Q: A methionine lies on one strand of the target, between a pair of isoleucines and an aspartate. The target is UPF0102 protein BHV63_08070 from Rikenellaceae, and the binder is a nanobody, with each chain numbered sequentially.

Target sequence: MSRTGELGAAGEELAVAWLRAHGFIIMDRNWRMGRYELDIVAARGDRVHFVEVKLRREGGLTRPEEAMTPAKGRALLRAANCYIETCGVMLDCQIDLIAVEYAPDGSTEVRYVPDAVTLRW

Starting nanobody: QVQLVETGGGLVQPGGSLRLSCTASGFTISGKFQTWYRQAPGKQRELVAVINGKTGKANYTDSVRGRFTISRDNTKNMVYLQMNSLKPEDTAVYYCNVMGLKSWGQGTQVTVSS

Predicted structure:
């Protein structure tokens, strides 16, 4: 089952697979509380990662990491803080981006951008 | 004072099982994420299992999924790791923890000899 008009669910599955292949444990997916939303909450080592997933067609004018606007970053920070308080996370945290780029032939590329939002904790 | 004590390690043949226990004192683990880590010789400590203290949902790295089971007893302030189908690559010192806690126990050695 996929979201209307989007390959978002498929893109998030690719991101989860990438994270698992690179030693992350997935703590939560598609976490929601009120207006707050987090795509993936993952852990590796002593750090919690709030991972935003962006799906882009290859050849777009804007690289996926450039789509992380200041407003989006602030929204993610607020959602992350809500998660931290609600779920009792007291480890160092960071907000990352996984970009899933589709080529015209249907192939995909997954790019991990660690610490895509600079946080002041 | 905060203390974590891991027990239950030992020497086991491939395919064998061990059950690790972790006793926490000086703080309460309920409502927090409880964890197991391991550190093989010459490698960095890695998280292998986590359980959400609020929901009870457990998650694992791919290398142990289906073989290891994390559980806890909040009333006894204890965390467990049931390890089945052990492989030589599982050889490591195992540590429990709670996410956010910066203190570590001494760990318990698990050795799986081929």
């Amino acid at each position: 089952m996929s979201r209307t008009g989007e390959l978002g669910a498929a893109g998030e599955e690719l991101a989860v697979a990438w994270l698992r292949a690179h030693g992350f444990i997935i703590m939560d997916r598609n976490w929601r509380m009120g207006r707050y939303e987090l795509d993936i909450v993952a852990a590796r080592g002593d750090r919690v990662h709030f991972v935003e997933v962006k799906l882009r067609r290859e050849g777009g004018l804007t690289r996926p990491e450039e789509a992380m606007t200041p407003a989006k970053g602030r929204a993610l920070l607020r959602a992350a803080n809500c998660y931290i308080e609600t779920c009792g996370v007291m480890l160092d945290c960071q907000i990352d981006l996984i970009a899933v780029e589709y080529a015209p032939d249907g192939s995909t590329e997954v790019r991990y951008v660690p610490d895509a939002v600079t946080l002041r904790w | 004072q905060v203390q974590l004590v891991e027990t239950g390690g030992g020497l086991v043949q491939p395919g064998g099982s061990l059950r690790l226990s972790c006793t926490a004192s000086g703080f309460t683990i309920s409502g927090k994420f409880q964890t197991w880590y391991r550190q093989a010789p010459g490698k960095q400590r890695e998280l292998v299992a986590v359980i959400n203290g609020k929901t009870g949902k457990a998650n694992y790295t791919d290398s142990v999924r289906g073989r290891f089971t994390i559980s806890r007893d909040n009333t006894k302030n204890m965390v467990y790791l049931q390890m089945n189908s052990l492989k030589p690559e599982d050889t490591a010192v195992y540590y429990c923890n709670v996410m956010g806690l910066k203190s570590w126990g001494q760990g318990t050695q698990v050795t799986v000899s081929s």

How does this pair fit together?

A: The starting nanobody has no reliable placement on the target. All structures and outcomes here are model predictions, untested by experiment. Each step alters the running best and is compared with it.

Q: What does M99Y do in the binder's CDR3?

A: Met99 has no dependable contacts to begin with. The substitution is computed to be unfavorable and is dropped. The tyrosine version has no settled placement either, so contacts cannot explain the result.

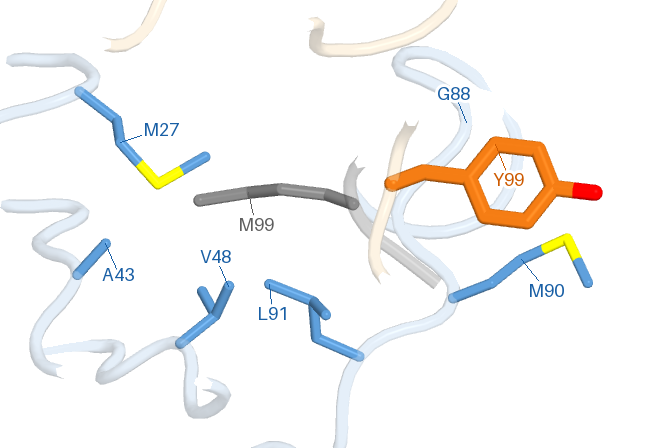
M99Y near target Met27, Val48 and Leu91, with the old side chain gray, the new one orange and target residues blue. Each close-up shows one of several predicted models, with close polar atoms joined by dashes; the text counts only contacts that most of the models share.

Q: And G100Y, next door?

A: Gly100 likewise has no known partner. Computed binding goes down, and with the pose still uncertain, the cause is unclear. Glycine stays.

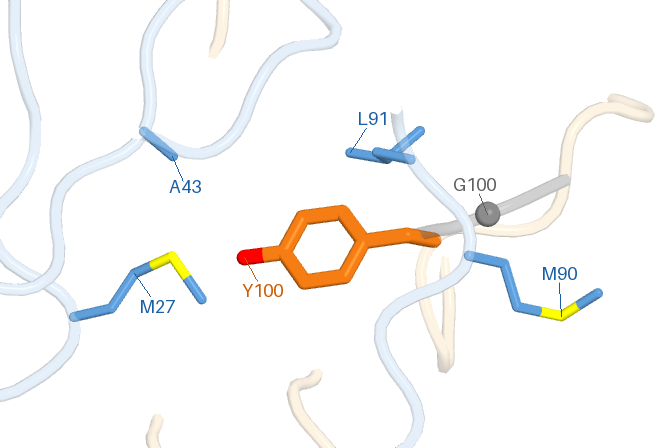
G100Y with target Met27, Ala43, Met90 and Leu91.

Q: What about G31W in CDR1?

A: Gly31 has no assignable contacts yet. Computed binding is about the same. The large indole ring does not settle the pose, and the starting design remains the running best.

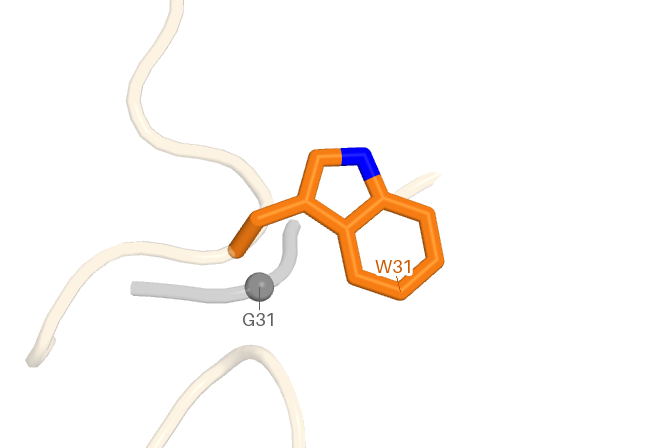
G31W, with no target residue close enough to draw.

Q: What happens with V50L in CDR2?

A: Val50 has no established partner. The substitution is expected to enhance affinity and is carried forward. A definite pose appears, with Leu50 resting against target Ile25 and Met27. Leucine's extra reach probably lets it meet this hydrophobic patch on the strand.

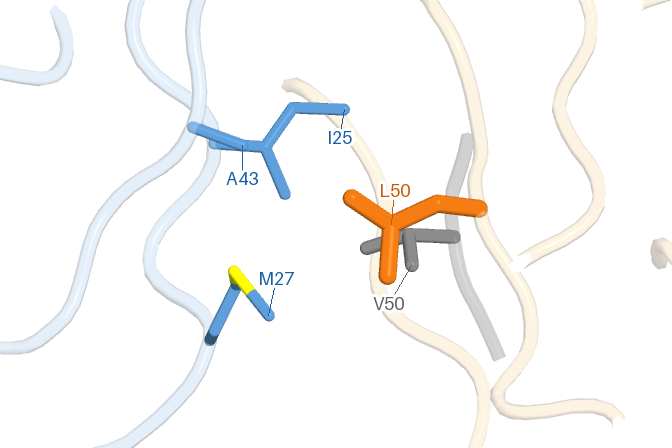
V50L with target Ile25, Met27 and Ala43.

Q: Suppose that position then takes L50G?

A: This removes the side chain lying on target Ile25 and Met27. Computed binding goes down sharply, so Leu50 stays. The pose becomes uncertain again, which suggests that the leucine serves as an anchor.

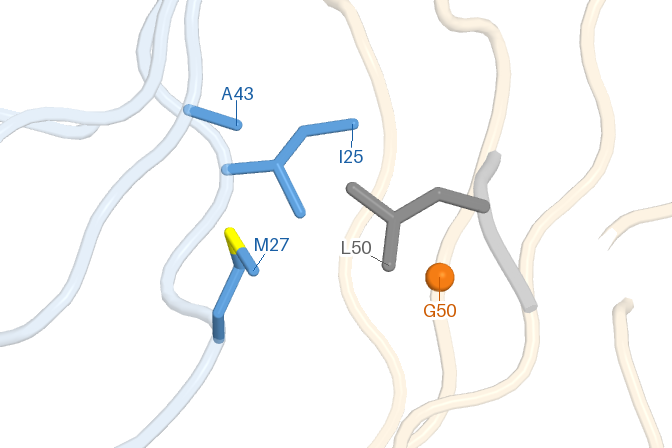
L50G with target Ile25, Met27 and Ala43.

Q: How does M99G fare?

A: In the running best, Met99 leans on target Leu91. Replacing it is computed to be unfavorable, and the change is discarded. No reliable pose remains, perhaps because glycine both removes a hydrophobic contact and loosens CDR3.

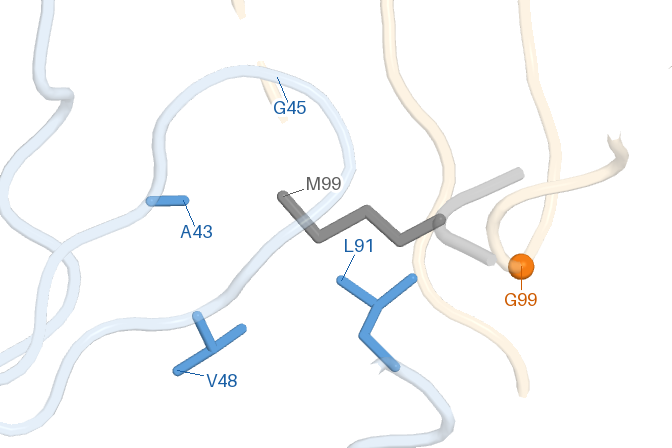
M99G laid onto the earlier pose, with target Ala43, Gly45, Val48 and Leu91.

Q: And M99L?

A: Again the methionine against target Leu91 is replaced. Computed binding goes up, making this the running best. Leu99 only grazes target Gly45, Val48, Met90 and Leu91, while binder Lys32 loses its contact with target Met90. These light contacts do not clearly explain the gain, though a moderately sized, less flexible aliphatic side chain may suit the spot.

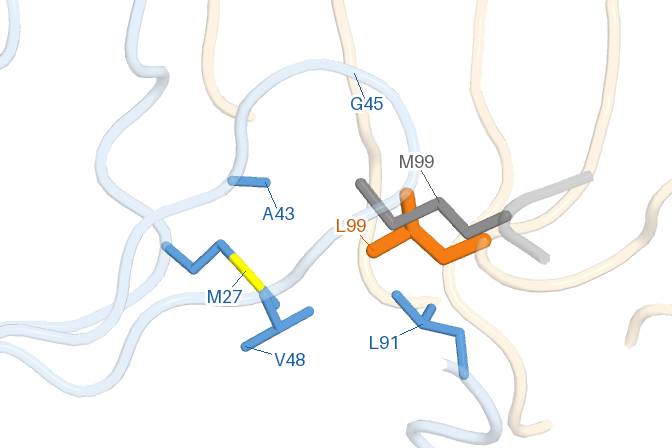
M99L with target Gly45, Val48 and Leu91.

Q: What does G100N do?

A: Gly100 now brushes target Met90 and Leu91. The substitution is expected to reduce affinity and is not kept. Asn100 keeps only a faint contact with Leu91, and its polar amide may gain little beside these nonpolar residues.

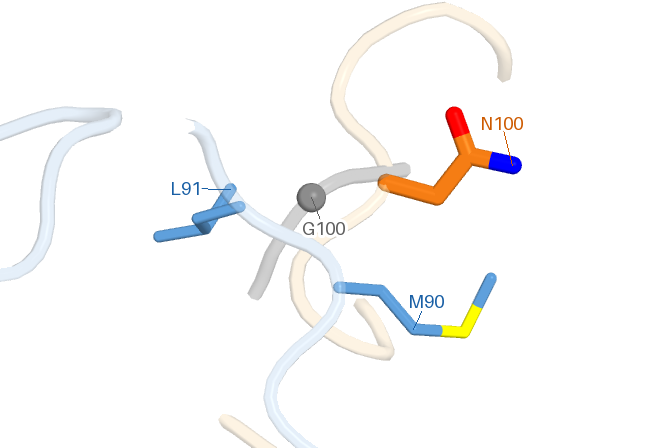
G100N with target Met90 and Leu91.

Q: What about G100Y in this background?

A: It replaces the same glycine at the edge of target Met90 and Leu91. It is computed to be unfavorable, so glycine remains. Tyr100 lies against Met90, but binder Lys57 loses its salt bridge to target Asp28. Making room for the ring may disturb the fit elsewhere.

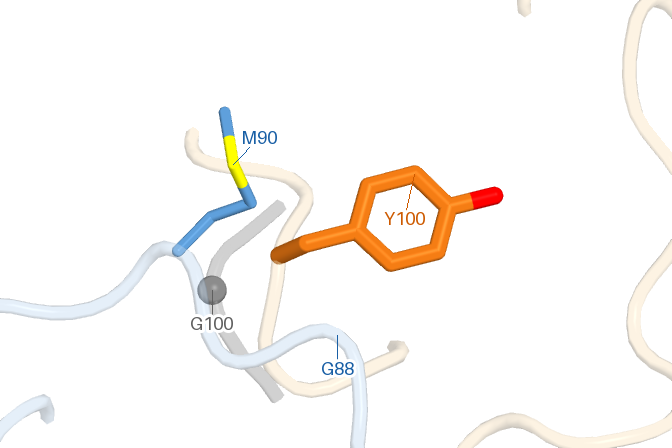
G100Y with target Gly88 and Met90, the old binder laid onto the new pose.

Q: What if K57R and G100L come together?

A: Lys57, in CDR2, forms that salt bridge and hydrogen-bonds to the backbone of target Met27, while Gly100 skims target Met90 and Leu91. Computed binding goes down, and neither change is kept. The pose shifts, leaving Arg57 without a stable partner. Leu100 meets target Met27 and Leu91, and binder Asn52 gains a hydrogen bond to target Asp28. This step alone cannot separate the two substitutions.

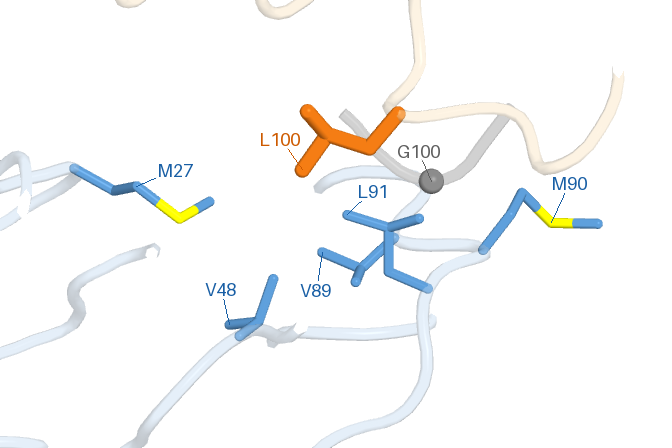
G100L with target Met27, Met90 and Leu91, the old binder laid onto the new pose.

Q: And L50F paired with G100L?

A: Leu50 covers target Ile25 and Met27, and Gly100 lightly contacts target Met90 and Leu91. The pair is expected to reduce affinity greatly and is dropped. The binder no longer has a dependable placement. Phenylalanine may be too bulky for the patch, but either change could contribute.

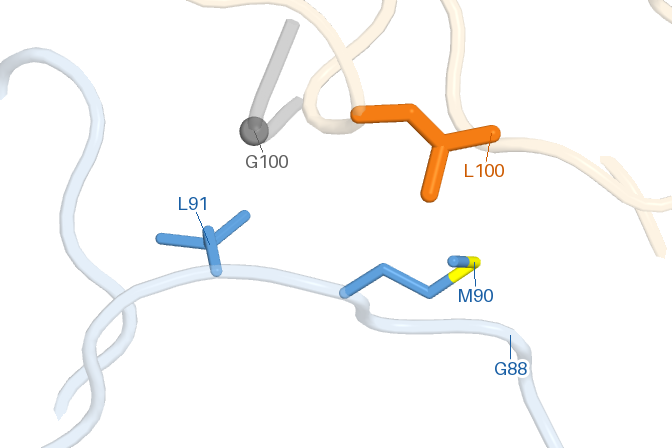
G100L laid onto the earlier pose, with target Gly88, Met90 and Leu91.

Q: What does G100L do by itself?

A: Only the glycine beside target Met90 and Leu91 changes. This is computed to be unfavorable, and Gly100 stays. The binder shifts, with Leu100 against target Val89. Binder Asn52 gains the hydrogen bond to target Asp28, and binder Lys57 loses its salt bridge.

So the shift does not require Arg57, while the steeper loss in the previous step probably involves Phe50. Asparagine, tyrosine and leucine all fall short at position 100, suggesting a need for glycine's small size or backbone freedom.

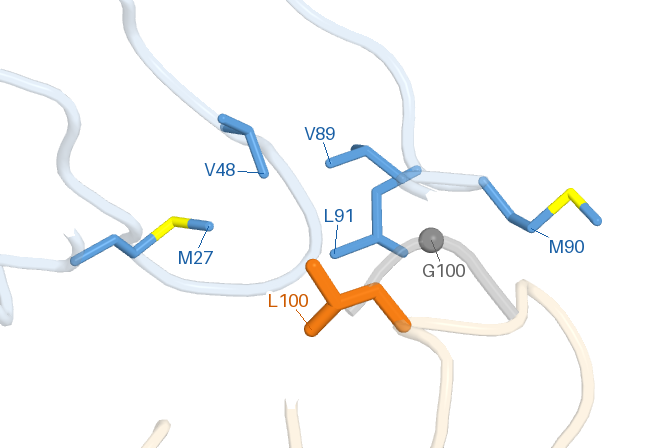
G100L with target Val89, Met90 and Leu91, the old binder laid onto the new pose.

Q: Over in CDR1, what does F33I do?

A: Phe33 sits against target Met27, Cys87 and Val89. The substitution is expected to enhance affinity and joins the running best. Of those partners, Ile33 keeps only Met27, so the contacts do not account for the gain. The phenyl ring may have fitted imperfectly.

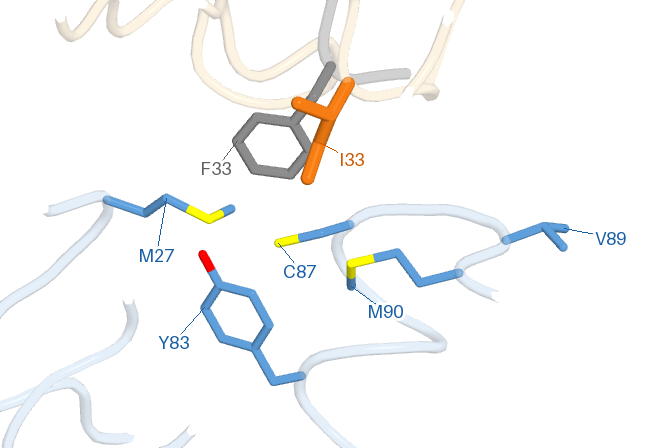
F33I with target Met27, Cys87 and Val89.

Q: What about K32Y together with I33Y?

A: Lys32 just reaches target Cys87, and Ile33 rests on target Met27. Computed binding goes up markedly, and both are carried forward. Tyr32 lies on target Met90, while Tyr33 spans target Met27, Cys87, Val89 and Leu91.

Binder Gly31 gains a backbone-to-backbone hydrogen bond with target Met90, and binder Asn52 and Lys54 settle against target Val89 and Gly88, respectively. In exchange, binder Leu99 leaves target Val48, and binder Lys102 loses a salt bridge to target Asp92.

The rings probably help seat CDR1 along this largely hydrophobic loop. Neither can take the credit alone, and since isoleucine outdid phenylalanine, a ring at position 33 is no guarantee.

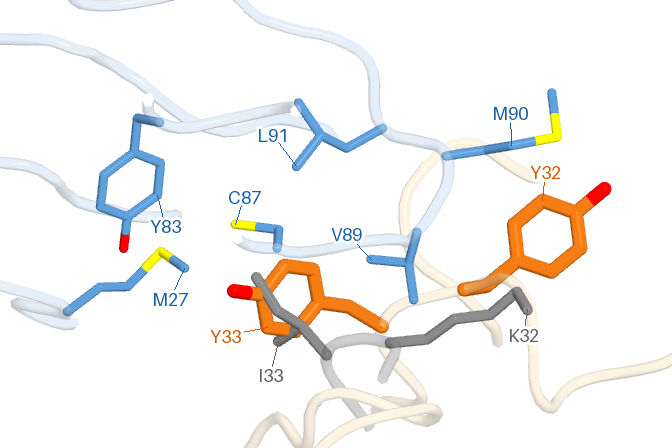
K32Y and I33Y with target Met27, Cys87, Val89, Met90 and Leu91.

Q: How does G31K fare?

A: Gly31 holds the backbone hydrogen bond to target Met90. The substitution is computed to be strongly unfavorable and is discarded. The bond disappears, and Lys31 merely grazes target Cys87 and Gly88. Binder Tyr33 loses target Cys87 and Leu91, and binder Asn52 loses target Val89. A side chain here probably prevents the close approach of the two backbones.

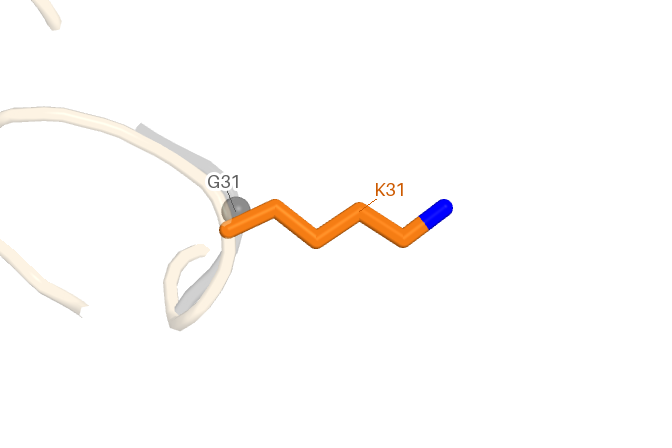
G31K, the old binder laid onto the new pose, with no target residue close enough to draw.

Q: And K102R in CDR3?

A: Lys102 now forms a salt bridge with target Asp46. Computed binding is essentially unchanged, so lysine stays. Arg102 preserves the bridge but lies near the like charge of target Arg47. Either positive side chain seems adequate.

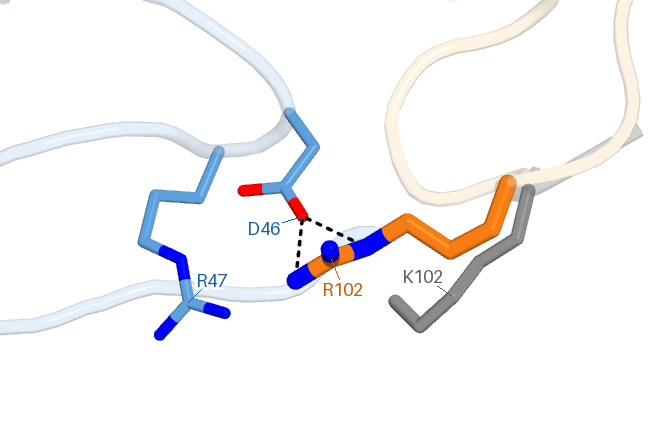
K102R with target Asp46 and Arg47.

Q: What does G31W do in the present design?

A: It replaces the glycine bonded to target Met90. It is expected to reduce affinity substantially, and Gly31 is retained. Trp31 loses that bond and only skims target Cys87 and Gly88. Binder Tyr33, Asn52 and Lys54 lose their contacts with target Leu91, Val89 and Gly88, respectively.

New hydrogen bonds form from binder Tyr33 to target Tyr83 and from binder Lys54 to the target's Thr86 backbone, and binder Leu99 regains target Val48, but these evidently do not compensate. The same substitution was probably neutral earlier because there was no settled interface to disrupt.

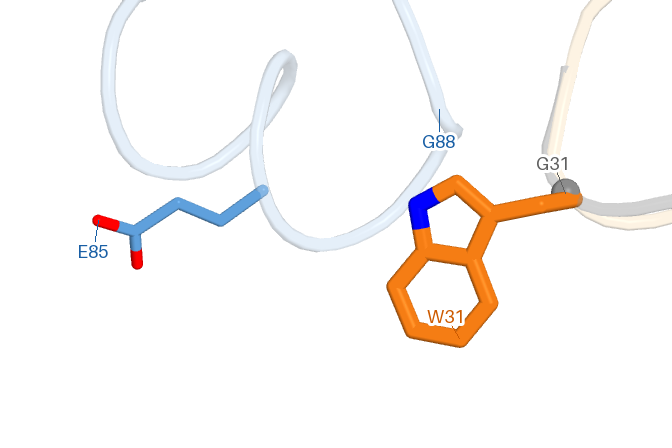
G31W with target Glu85 and Gly88, the old binder laid onto the new pose.

Q: Which design comes out best overall?

A: The one carrying K32Y, F33Y, V50L and M99L relative to the start. Its computed binding is far higher, and its interface is predicted with confidence.

Final nanobody: QVQLVETGGGLVQPGGSLRLSCTASGFTISGYYQTWYRQAPGKQRELVALINGKTGKANYTDSVRGRFTISRDNTKNMVYLQMNSLKPEDTAVYYCNVLGLKSWGQGTQVTVSS

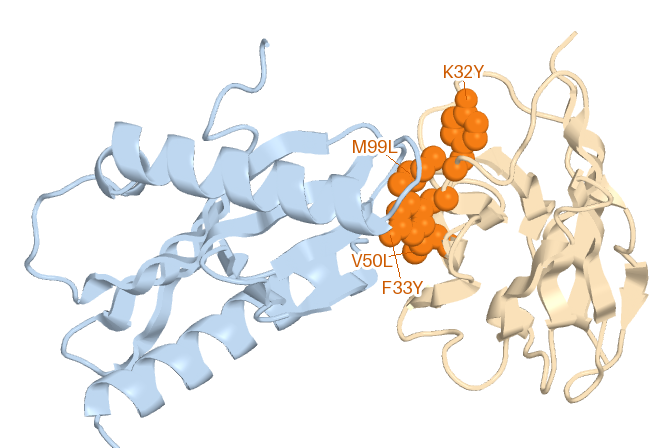
The whole final complex, with the target pale blue, the binder pale orange and the side chains that differ from the start as orange spheres.

Q: What does this target want from a binder?

A: The predictions favor hydrophobic cover for target Ile25, Met27 and Ala43, supplied by binder Leu50 with support from framework Leu47. They favor binder Tyr32 and Tyr33 as a pair along the target loop from Cys87 to Leu91, and a moderately sized aliphatic residue at binder position 99, where leucine ends up against target Asp46 and Arg47.

They also favor glycine at binder positions 31 and 100, whose backbones hydrogen-bond to target Met90 and Asp46, respectively. Around these, binder Lys57, Asp62 and Lys102 form salt bridges with target Asp28, Arg20 and Asp46, in that order, although the individual worth of those bridges is not isolated.

The predictions argue against adding bulk at either glycine, removing the side chain at position 50 or 99, and probably placing phenylalanine at position 50. Extra contacts are not enough if making them unseats the rest of the interface.